Side-chain changes in an antibody Fv against a helix-turn-helix protein

The target was a helix-turn-helix protein from Eggerthellaceae: MREMTPTALSKYREARGMNRSDLARATGMQAGTIAWIETGRFVPYPSQLQKIADALDVDDPESLLAEIHEMQATS

The starting binder was an antibody Fv: VH: QVQLVQSGAEVKKPGASVKVSCKGSGYTFAEYFIHWVRQAPGQRLEWIGEILPYFGDTKYNQKFKGRVTLTVDISASTAYMELSSLRSEDTAVYYCARRERNPNLEIWGQGTLVTVSS VL: DVVMTQSPLSLPVTPGEPASISCRSSQSLILSSGLNALNWYLQKPGQSPQLLIYGASNRFSGVPDRFSGSGSGTDFTLKISRVEAEDVGVYYCMQHYDLPLTFGQGTKVEIK

Folding the sequences together gives this model.
């Protein structure tokens, strides 16, 4: 089974102080579907990704899908 | 093995409705988008819509807005496509297909012929 | 809607000879990542469509290496280096750049 790698979407969303329900309302998507896009389970269509980028005020929509790695815990 | 098995052929009158079923097996049904695509005789393939069963997340081709409804019964591992107000031009083979991470439509059902005639 | 146009619509071939099918989209299918949202399918007589090529040039699992896809942006080509009897059927390109998903008209490949 291919390893699912989280995308940067969650970081952008959290940086804007939005929970998944906020982003769902702004984009016309289900909050659970957004969660699965964040974990890399599904790739959104470019028009969906553009709606997400617009709601988050991000200029390059593909930046949202960049792979991220867990930050090592400091404590 | 992943399989999509569809319900049998239907013959309908104009103005009626049809509900085609698509049963998935060999995978966790709720976790994958199911797409619906049709093909009228001698015509190209035409996308109808998609549903993610786990969340009920749907998108429809605007051409069919108001006439098509996609639903699921997760306990039966079955997706349904209902098309109402049937016309003769709705005569087609209706397919379900499953995508994985990308919308490549890797797995297809065997198709269901729906014939609309007076 | 993104319009997909195939040519030729009918392609009689001699077994063992190459075949080439063109697909053009009404807008670019290049994602900002550089990937192309373009797939090829074969529908053999009496069967459902089957995926051959995804991302314009990637063969799907189990697809023979005589099939190859190329192109970018708006112009795409499917090539069969040596057509075999089992390759007959209708070939479709499909774009998945935007909804609705749209298909070309189909190219019917048959043995002459």
């Amino acid at each position: 089974m291919r390893e699912m790698t989280p995308t940067a979407l969650s970081k952008y969303r959290e940086a804007r102080g939005m929970n998944r329900s906020d982003l769902a309302r702004a984009t016309g998507m289900q909050a659970g579907t957004i969660a699965w896009i964040e974990t890399g389970r599904f790739v959104p269509y470019p028009s969906q990704l553009q709606k997400i980028a617009d709601a988050l005020d991000v200029d390059d929509p593909e930046s949202l899908l960049a792979e991220i790695h867990e930050m090592q815990a400091t404590s | 093995q992943v399989q999509l098995v569809q319900s049998g052929a239907e013959v309908k009158k104009p103005g009626a409705s049809v509900k085609v079923s698509c049963k998935g097996s060999g995978y966790t049904f709720a976790e994958y988008f199911i797409h619906w695509v049709r093909q009228a005789p001698g015509q190209r393939l035409e996308w109808i819509g998609e549903i993610l069963p786990y969340f009920g997340d749907t998108k429809y081709n605007q051409k069919f807005k108001g006439r098509v409804t996609l639903t699921v019964d997760i306990s039966a591992s079955t997706a349904y496509m209902e098309l109402s107000s049937l016309r003769s031009e709705d005569t087609a083979v209706y397919y379900c297909a499953r995508r994985e991470r990308n919308p490549n439509l890797e797995i297809w059902g065997q198709g269901t012929l729906v014939t609309v005639s007076s | 809607d993104v319009v997909m146009t195939q040519s030729p619509l009918s392609l009689p071939v001699t077994p063992g000879e190459p075949a080439s099918i063109s697909c053009r989209s009404s807008q670019s299918l290049i994602l900002s990542s550089g990937l192309n949202a373009l797939n090829w399918y074969l529908q053999k007589p009496g069967q459902s469509p089957q995926l051959l090529i995804y991302g314009a040039s990637n063969r799907f699992s189990g697809v023979p290496d005589r099939f190859s896809g190329s192109g970018s942006g708006t112009d795409f080509t499917l090539k069969i280096s040596r057509v075999e009897a089992e390759d007959v059927g209708v070939y479709y390109c499909m774009q998945h750049y935007d909804l609705p998903l749209t298909f070309g008209q189909g190219t019917k490949v048959e043995i002459k």

Binder residues carry the label VH or VL, and numbering runs sequentially along each chain. The site centred on the target's aromatic Trp36, Phe42 and Tyr45, together with Pro46. Around them lay polar target residues, including Thr33 and Arg41 facing VH, and Ser47 and Glu62 facing VL. All structures were computer models, and every effect on binding was predicted from them, not measured.

Step 1 made the change VH E100D in the starting design, where the glutamate only grazed target Phe42. The variant was predicted to bind more tightly and became the running best. VH Asp100 formed a salt bridge with target Arg41, while VH Glu31 lost its own bridge to that arginine. Since the charge was unchanged, the shorter side chain probably placed the carboxylate better.

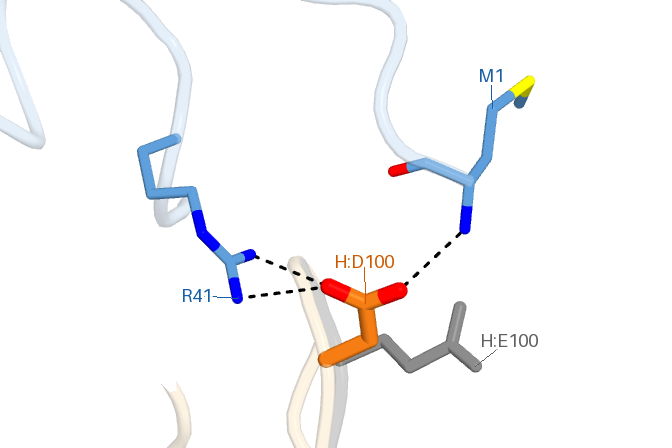
VH E100D is shown with the old side chain in gray, the new one in orange, and target Met1 and Arg41 in blue. Throughout, dashed lines are the polar contacts of just the one model drawn; some don't hold up in repeat predictions, and the text doesn't count them.

Step 2, VH R99V, replaced an arginine that hydrogen-bonded to target Tyr45. This was predicted to impair binding severely, so the arginine stayed. Valine found no stable contact with the target, and packing was lost between VH Glu50 and target Tyr45 and between VH Leu52 and target Phe42. The long polar side chain may have helped organize its neighbours around these rings.

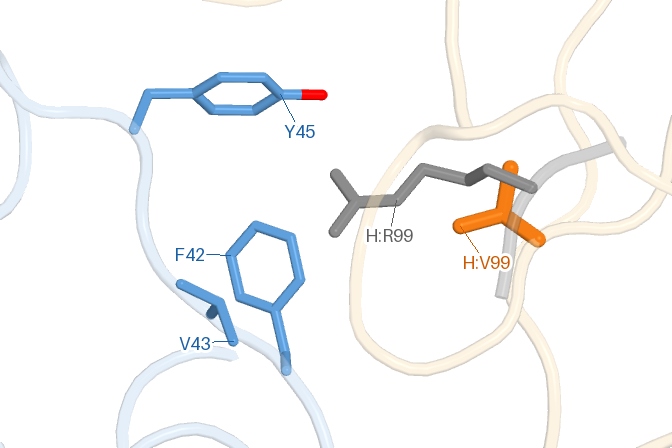
VH R99V is shown with target Phe42, Val43 and Tyr45.

In step 3, VH Y32Q exchanged a tyrosine that hydrogen-bonded to target Arg2. The variant was predicted to bind far more weakly and was set aside. Glutamine merely brushed target Phe42, and the salt bridge with target Arg41 passed from VH Asp100 back to VH Glu31. Although glutamine can form hydrogen bonds, it probably lacked the reach and rigidity of the tyrosine.

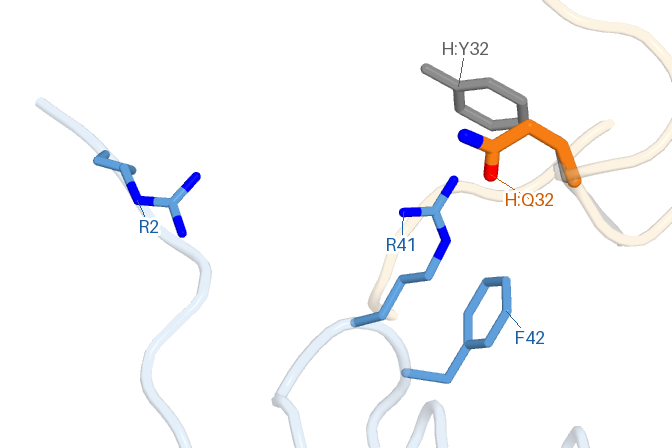
VH Y32Q appears beside target Arg2, Arg41 and Phe42.

Step 4 introduced VL L31V at a leucine resting against target Pro46. The change was predicted to improve binding and was carried forward. Valine kept the proline contact, VL His96 now met target Tyr45, and VL Tyr97 made a main-chain hydrogen bond with target Ser47. VH Arg99 also bonded to the backbone of target Val43. A more compact nonpolar residue may have let the neighbouring loops settle closer.

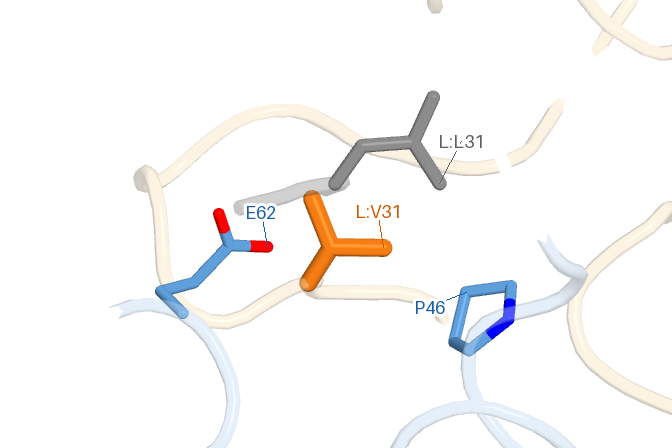
VL L31V is drawn with target Pro46 and Glu62.

Step 5, VL L35R, altered a leucine that had no lasting contact with the target. Tighter binding was predicted, making this the running best. The arginine formed a salt bridge with target Glu62, which also gained contacts with VL Val31 and VL Ser33, while VL Ser32 hydrogen-bonded to target Asp60. A positive charge plausibly drew this loop toward the acidic patch.

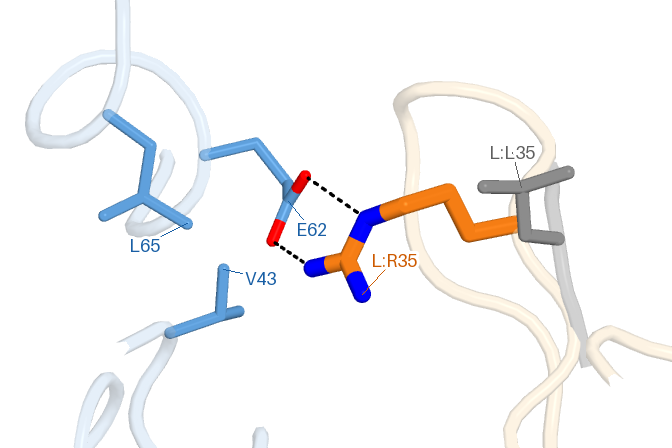
VL L35R is shown with target Val43, Glu62 and Leu65.

In step 6, VL S32A replaced the serine that hydrogen-bonded to target Asp60. The design was predicted to bind more weakly, and serine was retained. Alanine lay against target Glu62, but VL Val31 and VL Ser33 lost their contacts with that residue. Without the hydroxyl, the loop seemed less well registered against the acidic patch.

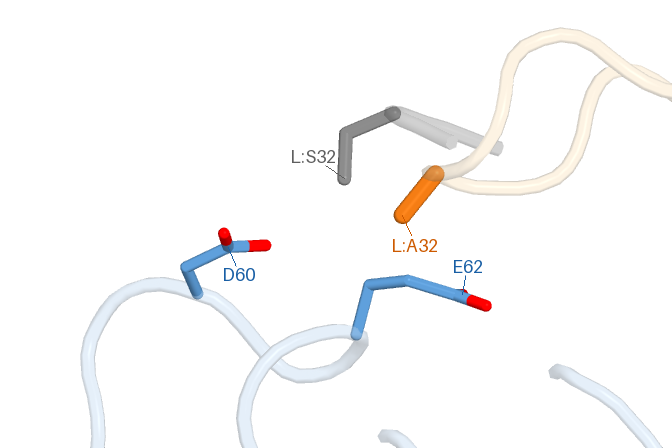
VL S32A appears with target Asp60 and Glu62.

Step 7 made VH F55L, at a phenylalanine lying across target Gly32, Thr33 and Trp36. It was predicted to impair binding greatly and was dropped. Of those residues, leucine reached only Gly32, and VH Leu52 came away from target Phe42. Glycine leaves an exposed, flat spot on a helix, which a broad ring probably covered better than a branched side chain could.

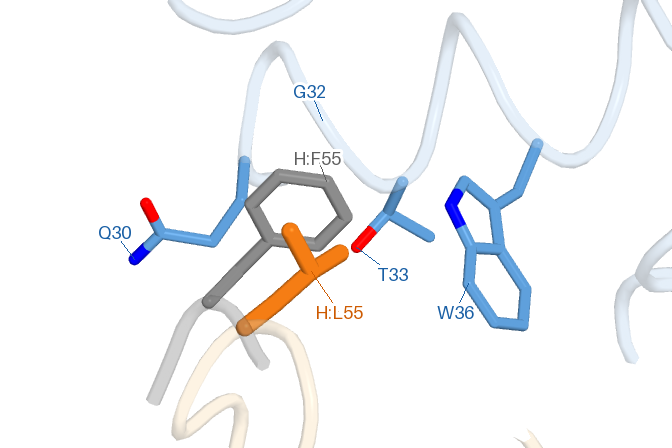
VH F55L is drawn with target Gln30, Gly32, Thr33 and Trp36.

Step 8, VL D98N, changed an aspartate that touched and hydrogen-bonded to target Ser47. Much weaker binding was predicted, so the running best stood. Asparagine made the same contacts, leaving the result unexplained locally. Elsewhere, VH Asp100 lost its bridge to target Arg41 and VL Ser33 its bond to target Glu62. A charged carboxylate may also have been the stronger partner for the serine.

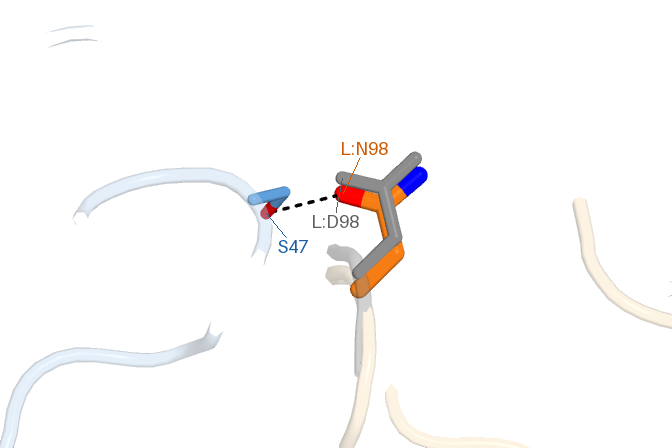
VL D98N is shown beside target Ser47.

In step 9, VL L99F replaced a leucine in contact with target Tyr45. This variant was predicted to bind much more weakly and was not kept. Phenylalanine still met the tyrosine and also reached target Gln48, while VH Lys59 lost a hydrogen bond to the backbone of target Gly28. The contacts hardly explained so large an effect, though the bulkier ring may have crowded the interface.

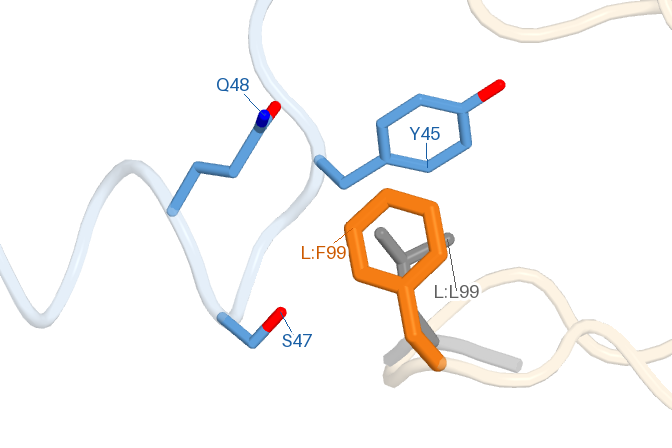
VL L99F appears with target Tyr45, Ser47 and Gln48.

Step 10 was VH R101E. The arginine ran along target Arg41, Phe42 and Val43, hydrogen-bonded to the backbone of target Gly40, and paired its main chain with that of Val43. The charge reversal was predicted to impair binding and was discarded. Glutamate preserved the main-chain pairing and touched target Met4, but gave up Gly40 and Phe42. Arginine can donate a hydrogen bond to a backbone carbonyl and glutamate cannot, which likely contributed.

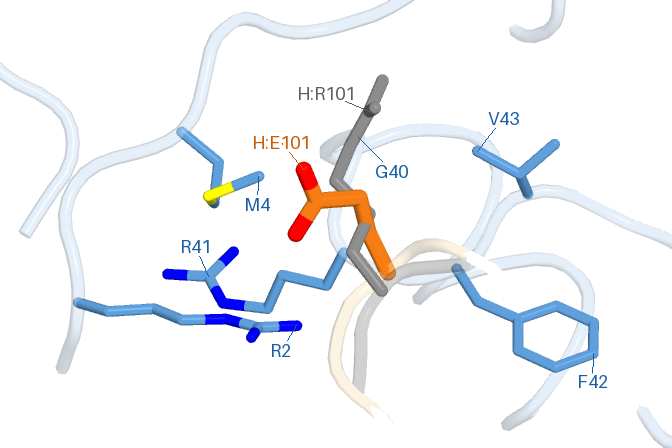
VH R101E is shown with target Met4, Gly40, Arg41, Phe42 and Val43.

Step 11, VH D57S, exchanged an aspartate that leaned on target Gln30 and hydrogen-bonded to target Thr33. The prediction was for far weaker binding, and aspartate remained. Serine scarcely reached Gln30 and made no bond to Thr33, while VH Leu52 lost its contact with target Phe42. The small, neutral side chain was probably unable to anchor this loop near the start of the target helix.

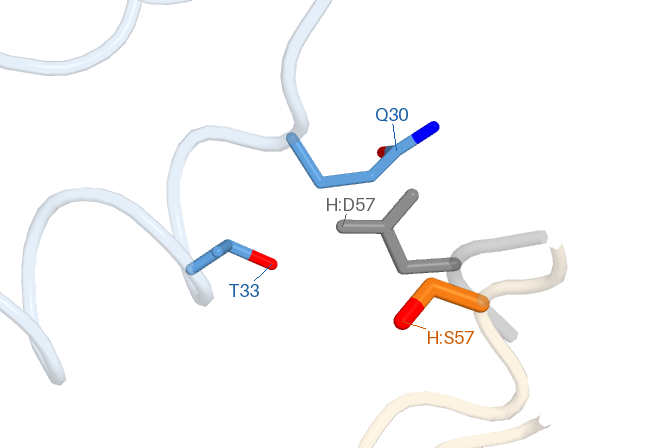
VH D57S is drawn beside target Gln30 and Thr33.

In step 12, VH D100G replaced the aspartate, which by then formed salt bridges with target Arg2 and Arg41. The change was predicted to impair binding sharply and went no further. Glycine made only glancing contact with target Phe42. Loss of the charge pairing was the likely cause, perhaps compounded by a more flexible loop.

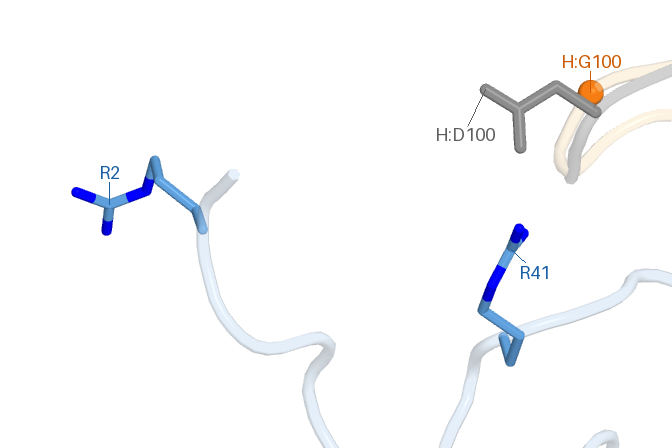
VH D100G appears with target Arg2 and Arg41.

Step 13 made VL V31H, where valine sat against target Pro46 and Glu62. The histidine variant was predicted to bind far more weakly, so valine stayed. Histidine kept only the proline contact, VL Ser32 lost its bond to target Asp60, and VH Asp100 lost its bridge to target Arg41. Taken with the earlier leucine, this suggested a position best suited to a small nonpolar side chain.

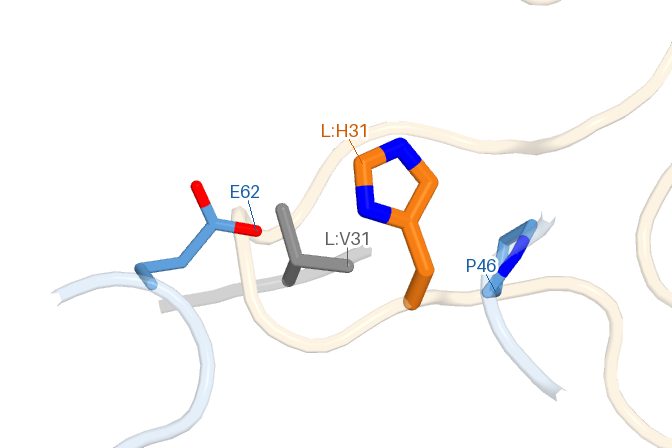
VL V31H is shown with target Pro46 and Glu62.

Step 14, VH D100L, again changed the aspartate paired with target Arg2 and Arg41. Binding was predicted to be weaker, leaving the running best in place. Leucine just skimmed target Phe42, and VH Glu31 took up a salt bridge with Arg41. That compensation, or a stiffer backbone, might explain why leucine cost less than glycine. Among the residues tried here, only aspartate appeared to combine suitable charge and length.

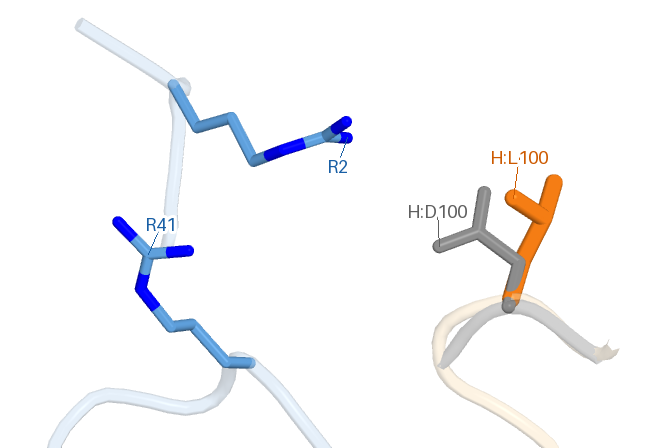
VH D100L is drawn with target Arg2 and Arg41.

In step 15, VH F33I replaced a phenylalanine that rested on target Phe42. The variant was predicted to bind more tightly and became the running best. Isoleucine contacted both target Trp36 and Phe42. VH Glu31 shifted from target Trp36 and Arg41 toward Met1 and Arg2, and VH Asp100 lost its bridge to Arg41. The smaller, branched side chain may have fitted the neighbouring target rings better than another ring did.

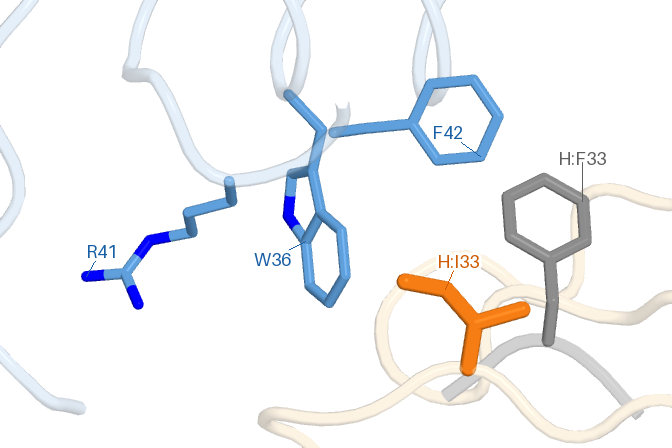
VH F33I appears with target Trp36, Arg41 and Phe42.

Step 16, VL I30E, changed an isoleucine with no persistent target contact. Predicted binding was essentially unchanged, and the change was not adopted. Glutamate likewise stayed clear of the target. VL Arg35 recovered a salt bridge with target Glu62 that had lapsed in the running best, while VL Ser32 lost a hydrogen bond to the same residue. The position probably tolerated the swap because it lay outside the interface.

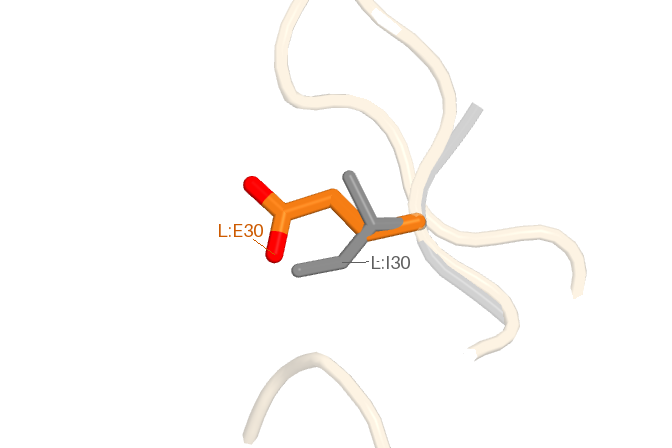
VL I30E is shown with no target residue near enough to be drawn.

The best design overall came from step 15 and carried VH E100D, VH F33I, VL L31V and VL L35R. It was predicted to bind far more tightly than the start, and its interface was modelled with confidence.

Its sequence was: VH: QVQLVQSGAEVKKPGASVKVSCKGSGYTFAEYIIHWVRQAPGQRLEWIGEILPYFGDTKYNQKFKGRVTLTVDISASTAYMELSSLRSEDTAVYYCARRDRNPNLEIWGQGTLVTVSS VL: DVVMTQSPLSLPVTPGEPASISCRSSQSLIVSSGRNALNWYLQKPGQSPQLLIYGASNRFSGVPDRFSGSGSGTDFTLKISRVEAEDVGVYYCMQHYDLPLTFGQGTKVEIK

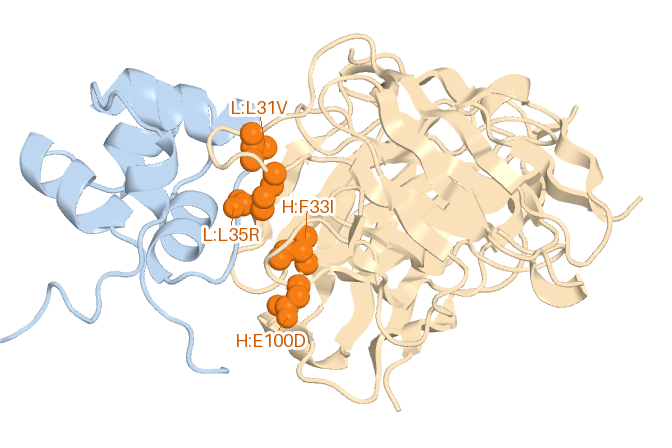
The whole final complex is shown with the target in pale blue, the binder in pale orange, and the side chains that differ from the start as orange spheres.

Against this target, the predictions favored closely fitted packing in the aromatic centre: a ring at VH 55 over target Gly32 and Trp36, isoleucine at VH 33 against target Trp36 and Phe42, leucine at VL 99 on target Tyr45, and compact valine at VL 31 on target Pro46. They also favored arginines at VH 99 and VH 101, which hydrogen-bonded to the target loop running from Gly40 to Tyr45.

Around that centre, the predictions favored matched polar groups: aspartate at VH 100 and tyrosine at VH 32 toward target Arg2, aspartate at VH 57 for target Thr33, and aspartate at VL 98 for target Ser47. Near target Asp60 and Glu62 they preferred serine at VL 32 and arginine at VL 35, although that arginine's salt bridge was absent from the final model. The changes to avoid, by these predictions, were neutralizing or reversing the interface charges tested, removing the rings at VH 32 and VH 55, and putting rings at VL 31 or VL 99.